Side-chain requirements of a nanobody directed at a clostridial GH25 lysozyme

The target is a GH25 family lysozyme from Clostridium, possibly one domain of the full protein. The binder is a nanobody, numbered sequentially along its chain rather than by an antibody scheme.

Target sequence: MRGIDISMHNGNINFDSVKNAGYDVVIIKATEGVQYVDPFLGQHYNGAKAAGLNIGFYHFMSEKTDPSQQAVDFWNSIKDKQFNVMPCLDIETNSWGRSSNQITDRCLEFLNKFKALSGLSCM

Starting nanobody: QVQLQESGGGLVQAGGSLRLSCAASGSISSDSYMGWYRQAPGKQREFVAISYGGNTYYAGSVKGRFTISRDNAKNTVYLQMNSLEPEDTAVYYCNVYEDDENYWGQGTQVTVSA

Predicted structure:
Amino acid sequence: MRGIDISMHNGNINFDSVKNAGYDVVIIKATEGVQYVDPFLGQHYNGAKAAGLNIGFYHFMSEKTDPSQQAVDFWNSIKDKQFNVMPCLDIETNSWGRSSNQITDRCLEFLNKFKALSGLSCM
Amino acid sequence: QVQLQESGGGLVQAGGSLRLSCAASGSISSDSYMGWYRQAPGKQREFVAISYGGNTYYAGSVKGRFTISRDNAKNTVYLQMNSLEPEDTAVYYCNVYEDDENYWGQGTQVTVSA
Repeated sequence: MRGIDISMHNGNINFDSVKNAGYDVVIIKATEGVQYVDPFLGQHYNGAKAAGLNIGFYHFMSEKTDPSQQAVDFWNSIKDKQFNVMPCLDIETNSWGRSSNQITDRCLEFLNKFKALSGLSCM
Repeated sequence: QVQLQESGGGLVQAGGSLRLSCAASGSISSDSYMGWYRQAPGKQREFVAISYGGNTYYAGSVKGRFTISRDNAKNTVYLQMNSLEPEDTAVYYCNVYEDDENYWGQGTQVTVSA
């Protein structure tokens, strides 16, 4: 299966063209940090669903706020939507200079909280 | 804490233009999310435009008619609204997201008459 990840940076997307280009899966940005929902989440979800694509969501991890609260916000943004791809945690920055162990501990906190809320694994 | 002050709303005839301004108090990073949402009576608040990292993004319903711009030195974001239509009638809210904090203005009314 071929997939792409998308967010507001992709803007308006023609999901039939995505499918015709040979992509089967879209991973849609839902949230970032705490209290931020991607402005395009709704239209990306609706468009991908209408095109019959396989749908997943991702959360962009903030270095600053509690991983457990981030997991709550992520689950709340997707729990009422239909998806069939494992939810994803996206970790792209280390501006705070954390060690590998500290980053791992924050990721595990997020993943454990997400599973407690949803009953689903997150990668 | 960031406080947001919108201005520039008002009554305009269809086909007309308005320019909204939103001045932010306090310290705001040059790469924060700054944008505009709107809410018509009885409807949910909807995304209009956002500026992040030197790039701009628009809802499909306003693309080509509205332009968001940002003056980081003044901590101000603008919305130039051209070719206004009655369906653009709404309260327009300024929004800033920075350091995991979500800030909203009080809103400014835009009314577009036929």

The site on the target includes helical residues M8, H9, F40 and Q43, strand residue K29, and loops bearing N12, E32 to Y36, P39, S62, K64 and T65. All structures here are computed models, and all binding outcomes are predictions drawn from them, not measurements. Each step modifies the running best, and its substitutions are carried forward only if they improve on it.

1. The first substitution is Y97→L in CDR3. The tyrosine packs against target V34 and Y36 and hydrogen-bonds to the backbone of target E32 and V34. In the model, the change appears to impair binding severely. No reliable pose emerges, perhaps because leucine offers neither the broad ring nor the hydroxyl.

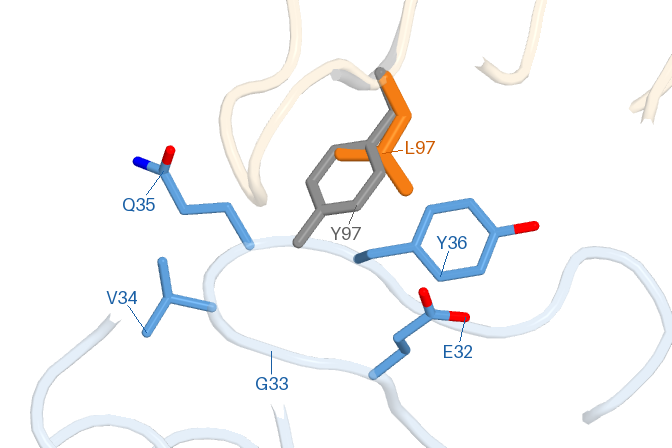
Y97→L laid onto the earlier pose near target E32, V34 and Y36, with the old side chain gray, the new one orange and target residues blue. Each close-up shows one of several predicted models, with close polar atoms joined by dashes; some don't hold up in repeat predictions, and the text doesn't count them.

2. Y33→K in CDR1 is paired with N55→R in CDR2. Y33 lies against target M8, E32 and Y36, hydrogen-bonding to E32, while N55 has no stable contact. The predicted interface is better, and this variant becomes the running best. K33 forms a salt bridge with target E32 and still packs on Y36, whereas R55 remains unengaged. The charge pair is a plausible cause, although neither substitution is tested alone.

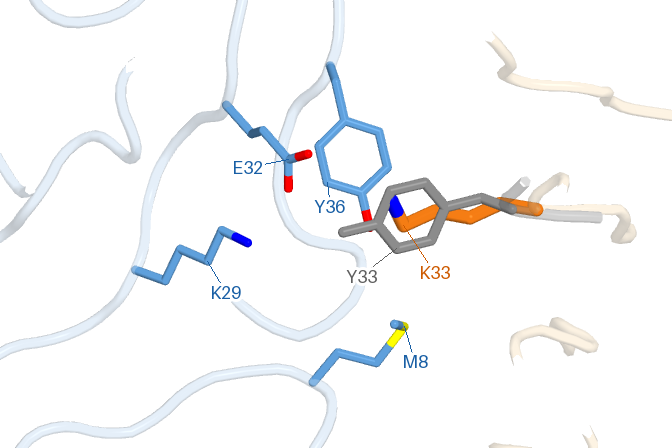
Y33→K with target M8, K29, E32 and Y36.

3. N102→L replaces a CDR3 asparagine that hydrogen-bonds to the backbone of target Q35. It is expected to strengthen the complex and is retained. Leucine packs on target Q35 and Y36, suggesting that nonpolar coverage is worth more here than the hydrogen bond. Its neighbours also adjust: binder Y97 packs on target E32 but loses its bond to V34, and binder D100 loses contact with target V34 and T65.

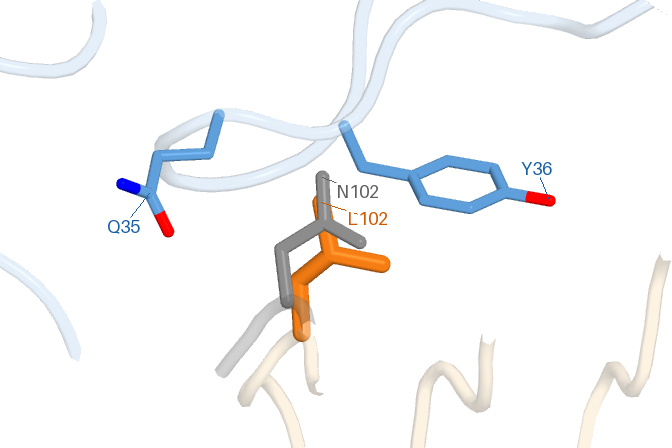
N102→L with target Q35 and Y36.

4. Y97→A and L102→Y together alter the residues packing on target E32, Q35 and Y36. Predicted affinity falls sharply, and the model finds no convincing pose. Losing the ring at 97 would fit step 1, but the added bulk at 102 may also matter.

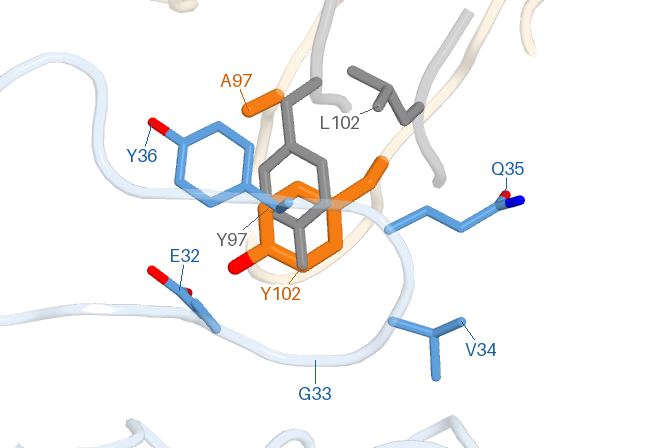
Y97→A and L102→Y with target E32, V34, Q35 and Y36.

5. Y97→F removes only the hydroxyl from the ring resting on target E32 and Y36. The binder is predicted to hold on about as tightly as the running best, which stands. Phenylalanine makes the same contacts, so the ring seems to be the important feature in this background.

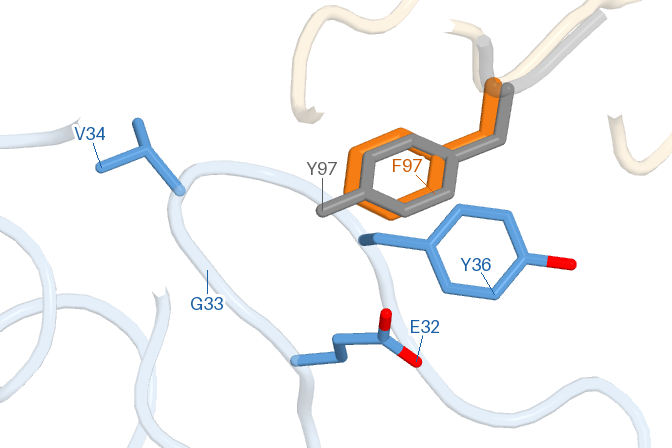
Y97→F with target E32, V34 and Y36.

6. A59→Q lengthens a CDR2 residue that only grazes target Q43. It appears to have essentially no effect on modelled binding and is not kept. Glutamine hydrogen-bonds to target Q43, but such a bond may merely replace bonds to water.

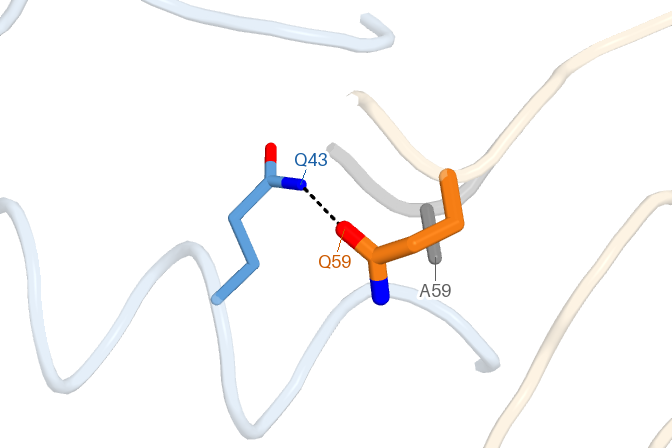
A59→Q with target Q43.

7. D100→R reverses the charge of a CDR3 residue that hydrogen-bonds to target S62, packs on K64 and lies near the like-charged E32. The predicted interface is far worse. The binder adopts a different pose, in which R100 forms a salt bridge with target E92, packs on F60 and approaches the positive K29. The short acidic side chain may help set the original orientation.

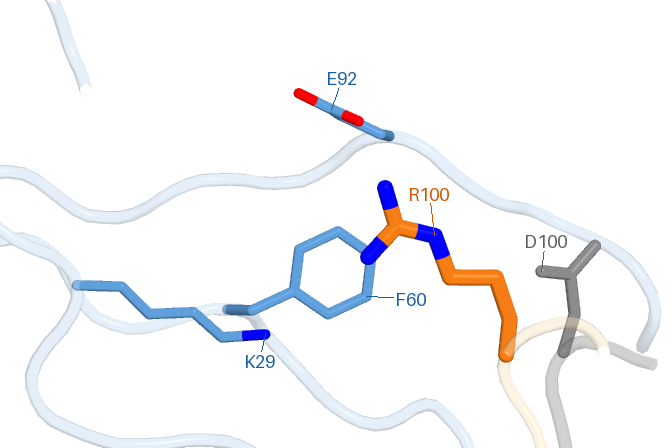
D100→R with target K29, F60 and E92, the old binder laid onto the new pose.

8. L102→V shortens the side chain covering target Q35 and Y36. This is expected to weaken the complex. Valine touches the same residues, and binder Y97 gains a hydrogen bond to target E32, so the contacts alone do not explain the loss. The shorter, β-branched side chain may fit less closely.

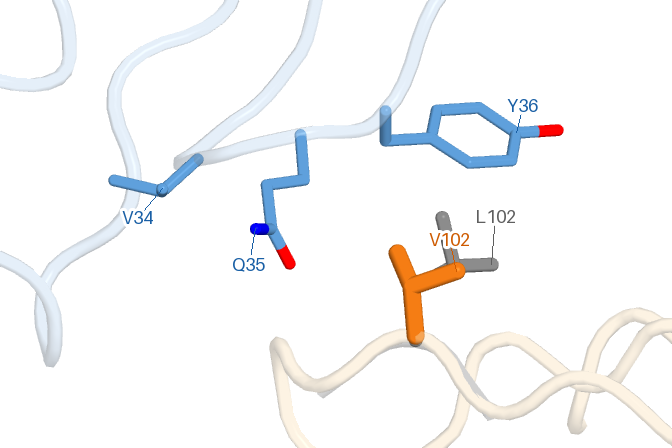
L102→V with target V34, Q35 and Y36.

9. I50→E puts a charge in CDR2 where isoleucine packs on target M8, while D100→Y replaces the aspartate beside target S62 and K64. The pair greatly lowers predicted affinity and leaves no credible pose. Either a carboxylate against methionine or the loss of the aspartate could be responsible.

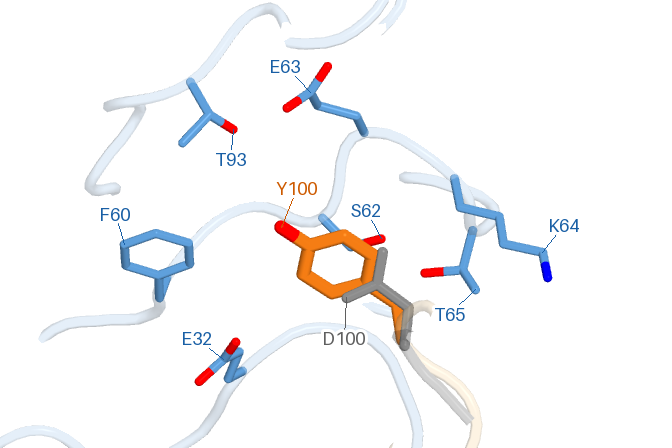
D100→Y with target E32, S62, K64 and T65.

10. Y52→L, at a CDR2 residue lying on target M8 and H9, is combined with L102→V, beside target Q35 and Y36. The binder is predicted to hold on far more loosely. Both new residues keep their predecessors' partners. Since L102→V alone costs less, Y52→L probably adds to the loss, perhaps because leucine covers this surface less well than a ring.

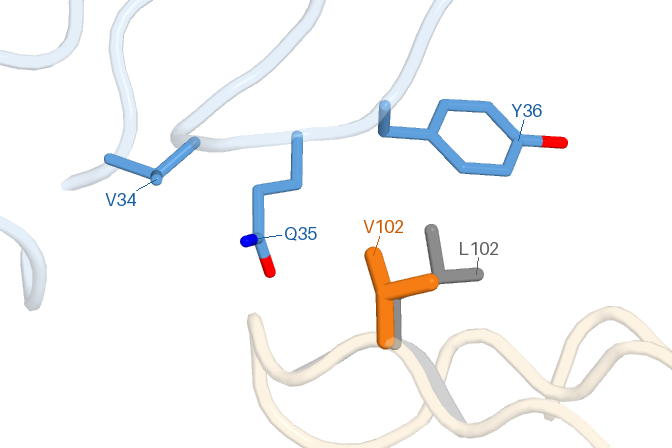
L102→V with target V34, Q35 and Y36.

11. Y58→T replaces a CDR2 tyrosine in only marginal contact with target N12, F40 and Q43. It appears to improve modelled binding and joins the running best. The backbone of T58 hydrogen-bonds to target N12, and that of binder G60 bonds to target N12 and Q43. The benefit is probably indirect, with the smaller side chain letting this segment settle against the target.

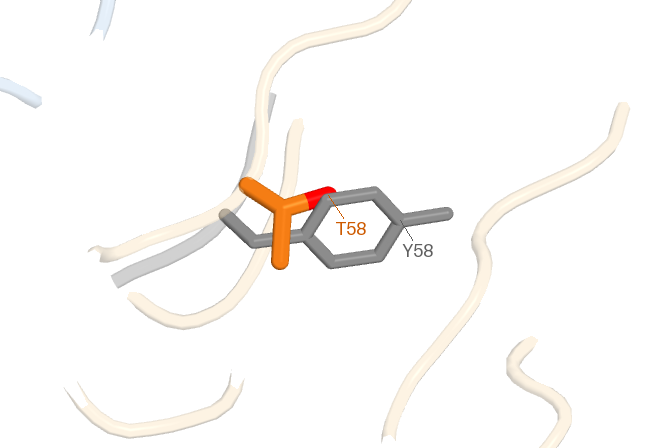
Y58→T, with no target residue near enough to be drawn.

12. I50→M and Y97→F change the residue on target M8 and the ring on target E32 and Y36. The predicted interface is much poorer. F97 keeps its contacts and M50 additionally reaches target Y36 and P39, but binder G60 loses both backbone bonds and binder L102 leaves target Y36. Given step 5, the likelier cause is methionine, whose length may displace these contacts.

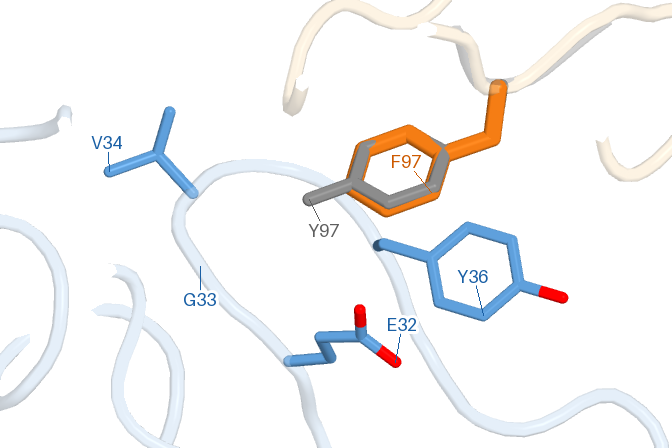
Y97→F with target E32, V34 and Y36.

13. Y97→F, at the ring on target E32 and Y36, is now made alone in the T58 background. It is expected to leave the complex about as strong, and tyrosine stays. The packing is preserved, which further implicates I50→M in step 12.

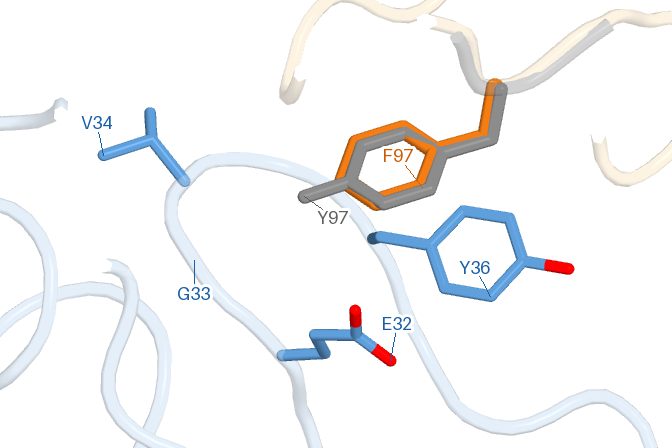
Y97→F with target E32, V34 and Y36.

14. A59→Y enlarges an alanine that now lightly brushes target N12, F40 and Q43. It lowers predicted affinity. The ring packs on target Q43, but binder G60 loses its backbone bond to that residue, suggesting that the ring obstructs a more useful contact.

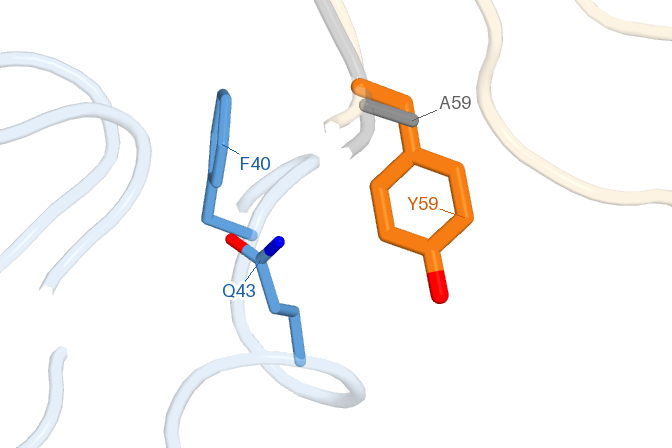
A59→Y with target F40 and Q43.

15. A59→F, at the same lightly engaged alanine, accompanies D100→M, which removes the carboxylate bonded to target S62. The binder is predicted to hold on much more weakly, with no dependable pose. Steps 7 and 14 make both substitutions suspect, and their effects cannot be separated.

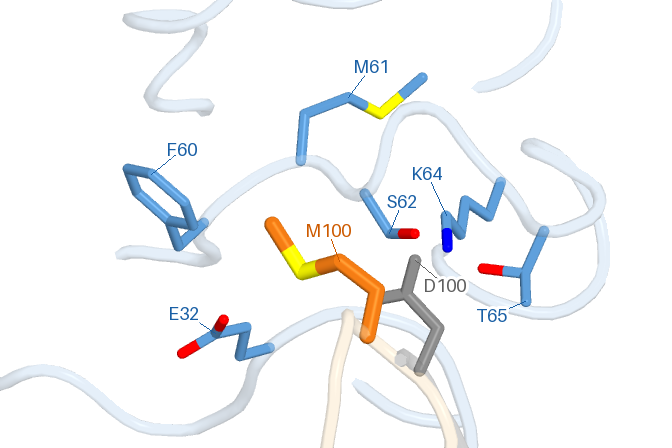
D100→M with target E32, S62, K64 and T65.

16. Y57→F removes the hydroxyl from a CDR2 ring packed on target M8, H9 and F40. Modelled binding appears about the same, and the change is not adopted. The packing persists and binder R55 gains a hydrogen bond to the backbone of target H9, so this hydroxyl seems dispensable.

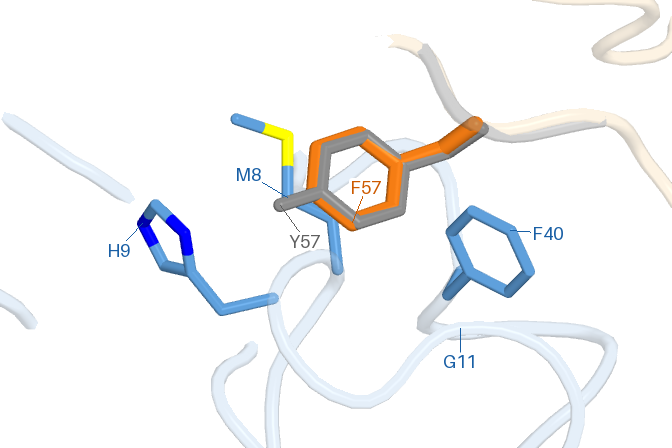
Y57→F with target M8, H9 and F40.

The best design overall is that of step 11, carrying Y33→K, N55→R, Y58→T and N102→L. Its interface is modelled with confidence, and it is predicted to bind far better than the starting nanobody.

Final nanobody: QVQLQESGGGLVQAGGSLRLSCAASGSISSDSKMGWYRQAPGKQREFVAISYGGRTYTAGSVKGRFTISRDNAKNTVYLQMNSLEPEDTAVYYCNVYEDDELYWGQGTQVTVSA

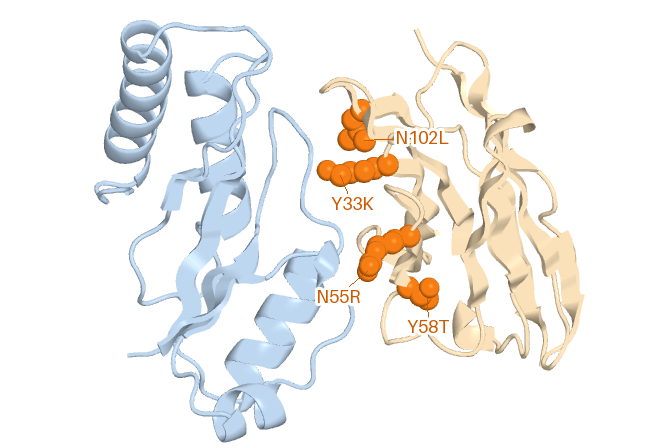
The final complex, with the target pale blue, the binder pale orange and the side chains that differ from the start as orange spheres.

The predictions favor a binder that covers two patches of this target. Against target E32, Q35 and Y36, they favor an aromatic ring at 97, either tyrosine or phenylalanine, and leucine at 102. Lysine at 33 complements target E32, though its benefit is seen only together with R55. Against target M8, H9, P39 and F40, they favor keeping I50 and rings at 52 and 57, alongside the untested framework residue F47.

Polar contacts flank these patches. Threonine at 58 and a non-bulky residue at 59 appear to let the binder's backbone reach target N12 and Q43. Binder D100 bonds to target S62, while binder D99 and E101, neither of them varied, form salt bridges with target K64.

The predictions argue against removing the ring at 97 or 52, shortening 102 to valine, placing a ring at 59, or replacing I50 or D100 with the residues tried, although several of these were tested only in pairs. An added contact is not enough in itself, particularly when it costs the backbone hydrogen bonds nearby.